# Mutating a minibinder against integration host factor

The target is integration host factor from an Actinomycetes bacterium, possibly a single domain of it.

Target sequence: MESTVSDFEMVKSLRNARVAAVEKAQLGRLAEVLAVADDSLEAQVYVVKLLDVHPALGKVSGRRLLADLGVVPFTRVGQLTSAQRSGILAAVGESQ

Starting binder: PSKLELVEMLIEKLRDENPAAAQGAENILTKMVMDGELSTERVAEIAADVYPEFDESARKRVVSILAN

Here is the predicted structure of the unmutated complex.
Amino acid sequence: MESTVSDFEMVKSLRNARVAAVEKAQLGRLAEVLAVADDSLEAQVYVVKLLDVHPALGKVSGRRLLADLGVVPFTRVGQLTSAQRSGILAAVGESQ
Amino acid sequence: PSKLELVEMLIEKLRDENPAAAQGAENILTKMVMDGELSTERVAEIAADVYPEFDESARKRVVSILAN
């Protein structure tokens, strides 16, 4: 593999970005995660992982919210439309 | 086919010339990892046999799976 070391470092970087994004979502700072640039590592995080941990989604599944907003399975933060971002933030009480 | 054979077939499909087929294989492997049915270490072990033949697109799919 020409870039095996580079690929391994990318895996580490993506895992670190996911951990940071999940921690923000747990703290009710999902708006910060959804505002990241599309080419950032945090934009690669699956949206469902953020909603799984958000405190505002107690008995309501984040997966039901995503389906209601037309967000398909395996959607990453960077793939959300502006309407979907706004709908998610409104639902969790983080309207900008 | 056995679970091991299925995983081997899905990893091979990551280099499929049809992007929809490659994406489908990536999604299935990712779900298996997320559900705890497949470890990222196991993916890396199986992928190692074919990784030298993978193009950049297929390598990126492996990186994405391993990052979960």
């Amino acid at each position: 593999m020409e870039s095996t070391v580079s690929d391994f470092e990318m895996v580490k970087s993506l895992r670190n970005a996911r951990v940071a994004a999940v921690e923000k979502a747990q703290l009710g700072r999902l708006a910060e995660v959804l505002a990241v640039a599309d080419d950032s590592l945090e934009a690669q995080v699956y949206v469902v992982k953020l909603l799984d941990v958000h405190p505002a989604l107690g008995k309501v599944s984040g997966r039901r919210l995503l389906a209601d907003l037309g967000v398909v399975p395996f959607t990453r933060v960077g793939q959300l439309t502006s309407a979907q971002r706004s709908g998610i933030l409104a639902a969790v009480g983080e309207s900008q | 086919p056995s679970k091991l054979e299925l995983v081997e077939m899905l990893i091979e499909k990551l280099r499929d010339e049809n992007p929809a087929a490659a994406q489908g294989a990536e999604n299935i492997l990712t779900k298996m990892v997320m559900d705890g049915e497949l470890s990222t270490e196991r993916v890396a072990e199986i992928a190692a046999d074919v990784y030298p033949e993978f193009d950049e697109s297929a390598r990126k799919r492996v990186v994405s799976i391993l990052a979960n």

Every structure and binding outcome here comes from prediction, and nothing has been measured.

## Arginine 59 to methionine

Problem: What does mutating arginine 59 to methionine do in the binder's fourth helix?

Solution: Computed binding goes down sharply. Arg59 only grazes target Asp7, yet the variant has no reliable placement on the target. The positive charge may matter more than that light contact suggests.

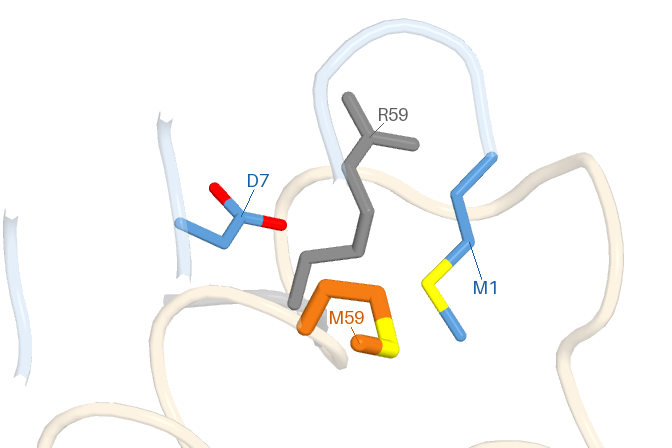
Arginine 59 to methionine, overlaid on the earlier pose, with the old side chain gray, the new one orange and target Met1 and Asp7 blue. Here and below, any dashes link polar atoms that lie close in one sampled model; the text counts only contacts that most of the models share.

## Valine 63 to phenylalanine

Problem: How does valine 63 to phenylalanine fare in the same helix?

Solution: It is predicted to weaken binding greatly. Val63 nestles against target Asp7, Met10 and Val11, where a ring probably lacks room, and no convincing complex emerges.

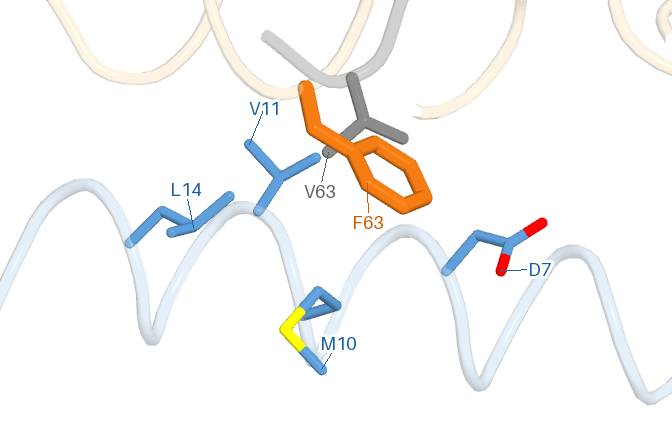
Valine 63 to phenylalanine, with target Asp7, Met10, Val11 and Leu14.

## Glutamate 26 to arginine

Problem: What follows from glutamate 26 to arginine in the binder's second helix?

Solution: The mutation is computed to be highly unfavorable. Glu26 forms a salt bridge with target Arg76, whereas the variant cannot be placed with confidence. Reversing the charge likely turns attraction into repulsion.

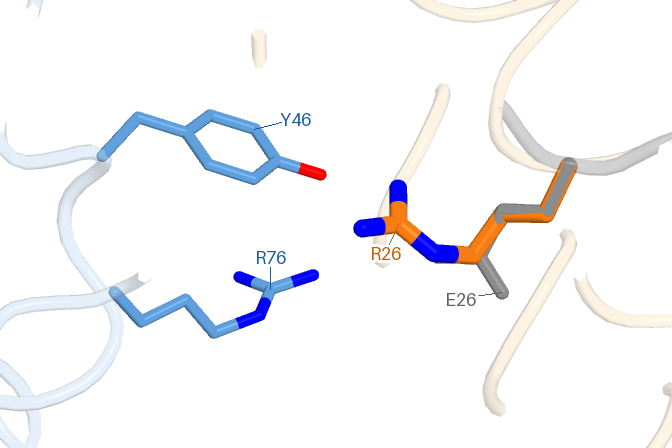
Glutamate 26 to arginine, overlaid on the earlier pose beside target Tyr46 and Arg76.

## Glutamate 26 to arginine, phenylalanine 54 to tyrosine

Problem: What if glutamate 26 to arginine comes with phenylalanine 54 to tyrosine, in a binder loop?

Solution: Computed binding falls far below that of the starting design. Phe54 has no lasting contact with the target, so an added hydroxyl there presumably cannot offset the charge reversal. The binder's position is uncertain.

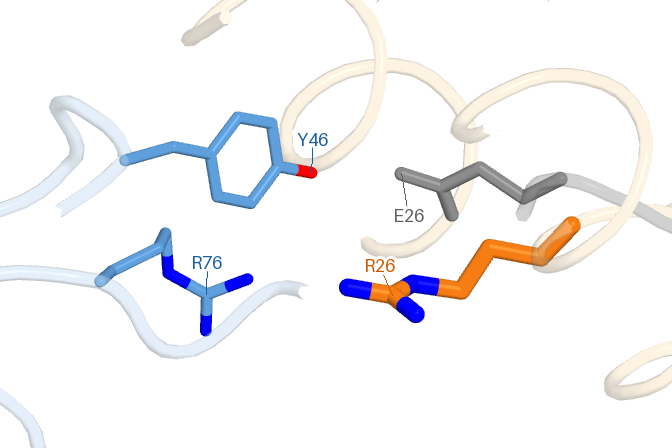
Glutamate 26 to arginine, with target Tyr46 and Arg76.

## Glutamate 26 to arginine, glutamate 56 to lysine

Problem: How does glutamate 26 to arginine fare alongside glutamate 56 to lysine, in the binder's fourth helix?

Solution: The pair is predicted to weaken binding severely. Glu56 does not steadily touch the target, and no dependable pose is found. Losing the salt bridge to target Arg76 may be explanation enough.

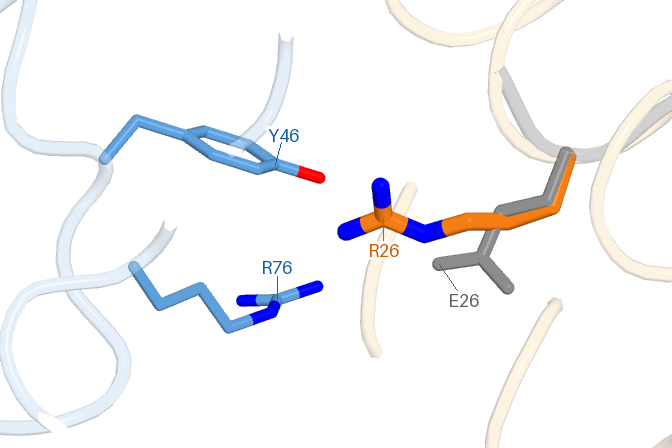
Glutamate 26 to arginine, superimposed on the earlier pose near target Tyr46 and Arg76.

## Glutamate 26 to arginine, serine 64 to aspartate

Problem: What happens when glutamate 26 to arginine joins serine 64 to aspartate, in the binder's fourth helix?

Solution: Computed binding drops steeply. Ser64 hydrogen-bonds to target Arg76, the partner of binder Glu26. Aspartate could in principle supply a replacement negative charge, but the variant has no trustworthy pose. The starting design remains the best design so far.

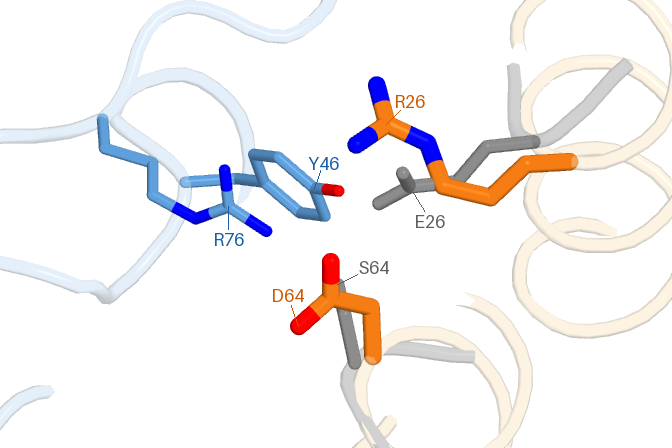
Serine 64 to aspartate and glutamate 26 to arginine, with target Tyr46 and Arg76.

## Threonine 30 to valine, asparagine 68 to glutamine

Problem: What comes of threonine 30 to valine in the second helix, with asparagine 68 to glutamine at the binder's tail?

Solution: Computed binding goes up, and both mutations are carried forward. Like threonine, Val30 rests against target Tyr46 and Phe74, and a methyl in place of a hydroxyl may suit those rings. The longer Gln68 keeps the backbone hydrogen bond to target Arg18 and also reaches Tyr46. Either mutation, or both, could be responsible.

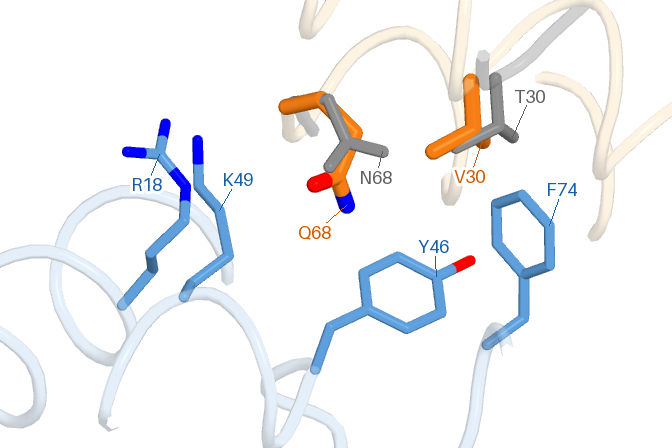
Asparagine 68 to glutamine and threonine 30 to valine, with target Arg18, Tyr46, Lys49 and Phe74.

## Methionine 34 to valine

Problem: How does this design respond to methionine 34 to valine in its second helix?

Solution: The change is computed to be strongly unfavorable. Met34 lies against target Tyr46 and Lys49, while Val34 merely brushes Lys49. Binder Lys31 also loses its contact with target Phe74. Valine seems too short to cover this surface.

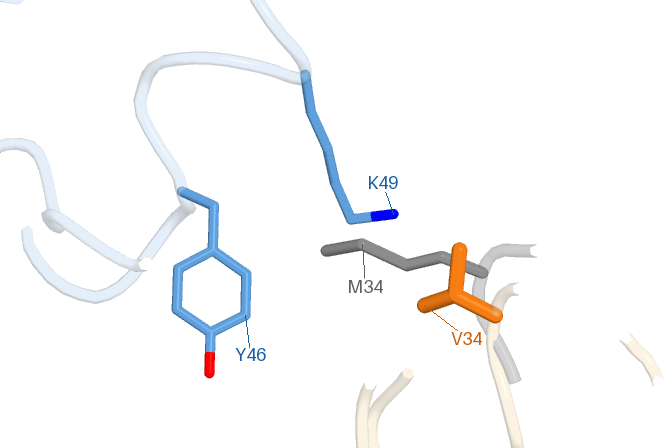
Methionine 34 to valine, with target Tyr46 and Lys49.

## Valine 30 to isoleucine, valine 63 to methionine

Problem: What do valine 30 to isoleucine and valine 63 to methionine do together in the binder?

Solution: They are predicted to weaken binding greatly. Ile30 keeps target Tyr46 but loses Phe74, while Met63 retains target Asp7, Met10 and Val11. Binder Tyr51 gains packing against Asp7, but binder Arg59 loses the salt bridge it makes with Asp7 in the best design so far, and binder Lys31 leaves Phe74. Extra bulk at either site may shift the helices.

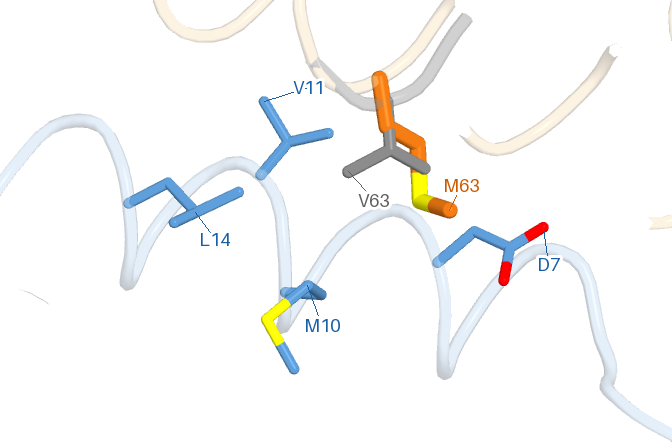
Valine 63 to methionine, with target Asp7, Met10, Val11 and Leu14.

## Valine 63 to threonine

Problem: What is the effect of mutating the binder's valine 63 to threonine?

Solution: Computed binding goes down. Thr63 still meets target Asp7 and Val11 but not Met10, and the salt bridge from binder Arg59 to Asp7 disappears. Since threonine resembles valine in shape, its polar hydroxyl is the likely cost.

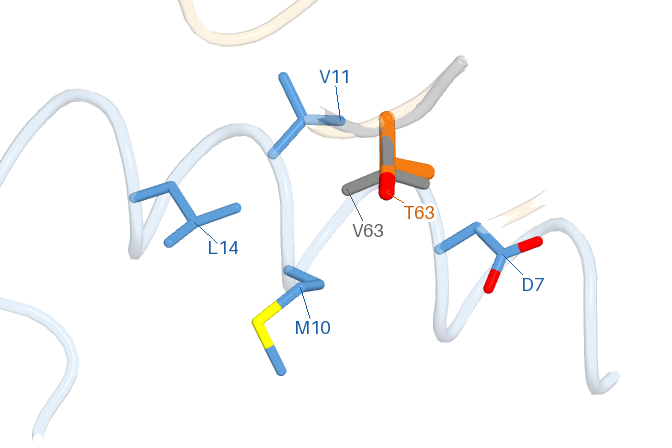
Valine 63 to threonine, with target Asp7, Met10, Val11 and Leu14.

## Lysine 31 to glutamine, threonine 40 to proline

Problem: How do lysine 31 to glutamine and threonine 40 to proline fare, in the binder's second and third helices?

Solution: The pair is computed to be favorable, and both are kept. Gln31 leans on target Phe74 as lysine does, while Pro40 gives up threonine's hydrogen bond to target Arg15 and only skims that residue. These contacts do not explain the gain, and neither mutation is tested alone.

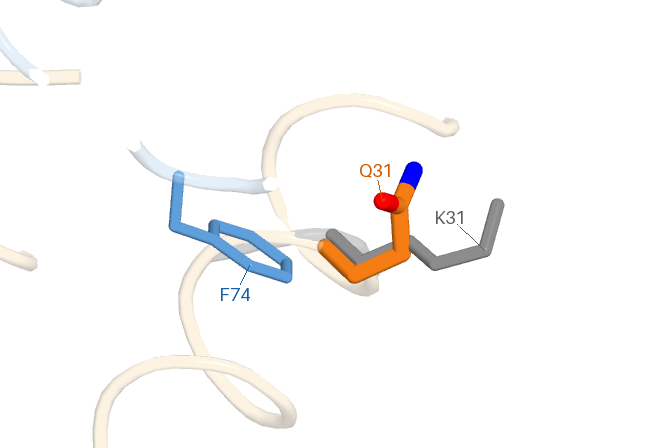
Lysine 31 to glutamine, with target Phe74.

## Leucine 66 to lysine, alanine 67 to glycine

Problem: What follows from leucine 66 to lysine and alanine 67 to glycine, at the end of the binder's fourth helix?

Solution: Computed binding falls sharply. Both original residues touch target Val11, Ala67 also meets target Leu14, and their backbone hydrogen bonds reach target Arg15 and Arg18, respectively. The variant has no reliable placement. Lysine may bring charge onto a nonpolar patch, and glycine may loosen the helix.

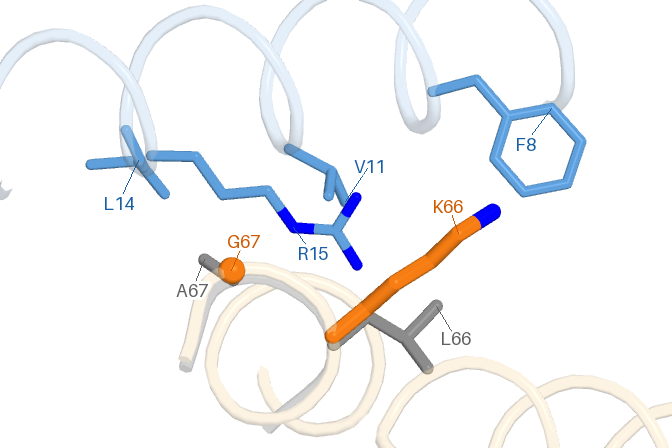
Alanine 67 to glycine and leucine 66 to lysine, overlaid on the earlier pose with target Phe8, Val11, Leu14 and Arg15.

## Asparagine 27 to aspartate

Problem: What does asparagine 27 to aspartate do in the binder's second helix?

Solution: It is computed to be very unfavorable. Asp27 keeps asparagine's contact with target Phe74, but binder Val30 loses that ring. A charged group is probably less welcome beside this aromatic surface than a neutral amide.

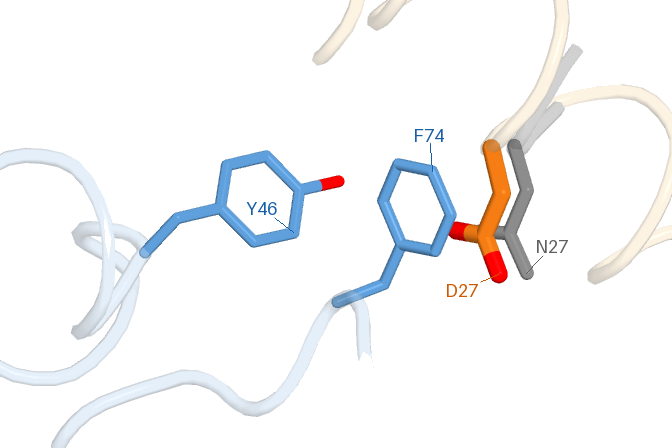
Asparagine 27 to aspartate, with target Tyr46 and Phe74.

## Leucine 66 to isoleucine, alanine 67 to glutamate

Problem: How does the binder respond to leucine 66 to isoleucine with alanine 67 to glutamate?

Solution: Computed binding goes down by a wide margin. Both positions keep their contacts, and Glu67 adds a salt bridge to target Arg18 and a backbone hydrogen bond to target Arg15. However, binder Arg59 loses its bridge to target Asp7, and binder Val63 loses target Met10. Accommodating the new side chains may unseat the rest of the helix.

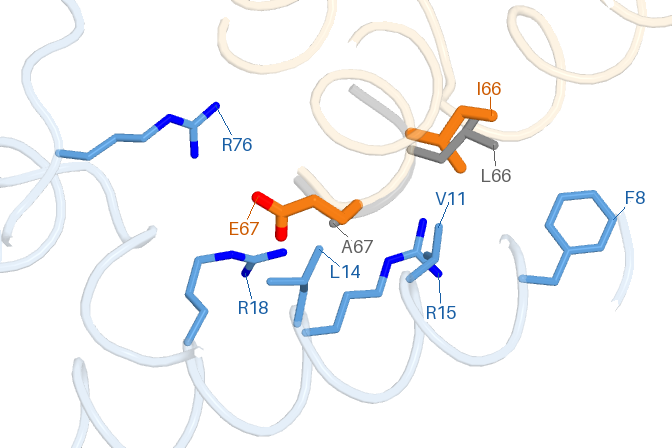
Alanine 67 to glutamate and leucine 66 to isoleucine, with target Val11, Leu14, Arg15 and Arg18.

## Valine 30 to phenylalanine

Problem: What comes of valine 30 to phenylalanine in the binder's second helix?

Solution: It is predicted to weaken binding severely. Val30 fits against target Tyr46 and Phe74, whereas the variant yields no convincing complex. The new ring likely crowds those two.

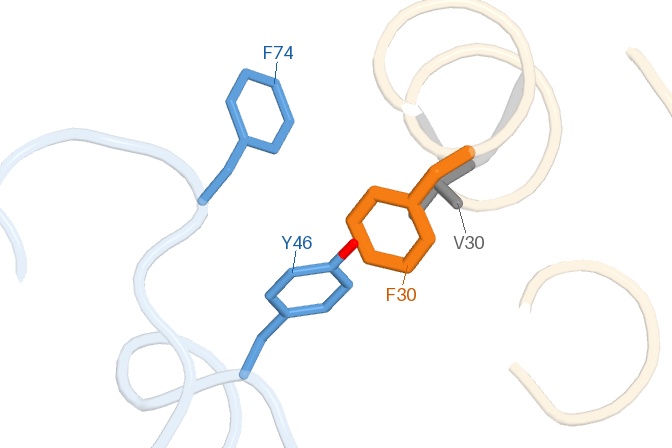
Valine 30 to phenylalanine, with target Tyr46 and Phe74.

## Methionine 34 to phenylalanine

Problem: What comes of methionine 34 to phenylalanine, one turn along that helix?

Solution: This mutation is predicted to strengthen binding and is kept. Phe34 has the same partners as methionine, target Tyr46 and Lys49. A broad, rigid ring may cover the tyrosine and the lysine's hydrocarbon stem more effectively.

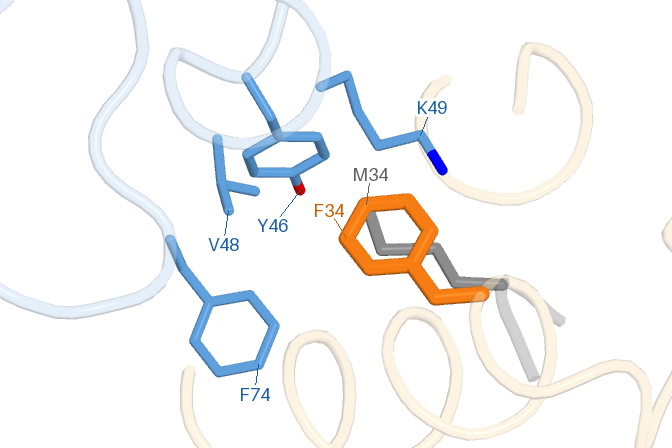
Methionine 34 to phenylalanine, with target Tyr46, Val48, Lys49 and Phe74.

## What this target wants from a binder

The best design overall carries Val30, Gln31, Phe34, Pro40 and Gln68. Its computed binding is far better than the starting design's, and its interface is confidently predicted.

Final binder: PSKLELVEMLIEKLRDENPAAAQGAENILVQMVFDGELSPERVAEIAADVYPEFDESARKRVVSILAQ

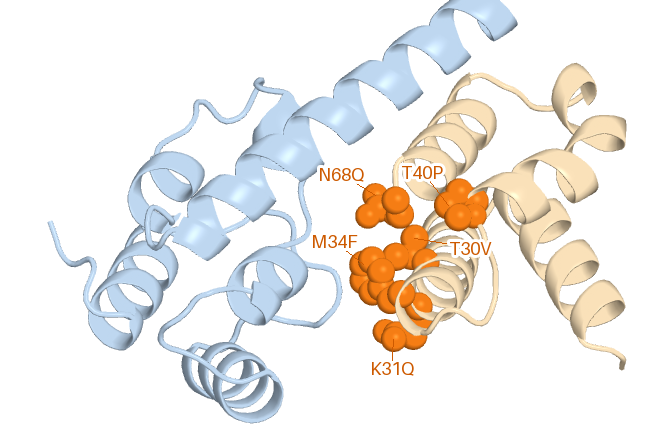
The final complex, with the target pale blue, the binder pale orange and side chains that differ from the start as orange spheres.

On the binder's second helix, the predictions favor an acidic Glu26 facing target Arg76, a neutral Asn27 beside target Phe74, a compact nonpolar Val30 against target Tyr46 and Phe74, and a large hydrophobic Phe34 over target Tyr46 and Lys49.

On the fourth helix, they favor a positive Arg59 near target Asp7 and a small nonpolar Val63 against target Met10 and Val11. Binder Ser64, Leu66 and Ala67 appear worth keeping, although they are only mutated in pairs. Support for adopting binder Val30, Gln31, Pro40 and Gln68 likewise comes from pairs.

The predictions argue against reversing the charge at binder position 26, adding a negative one at 27 or removing the charge at 59. They also disfavor rings at 30 or 63, polarity at 63, a short side chain at 34, and new contacts that come at the expense of existing ones.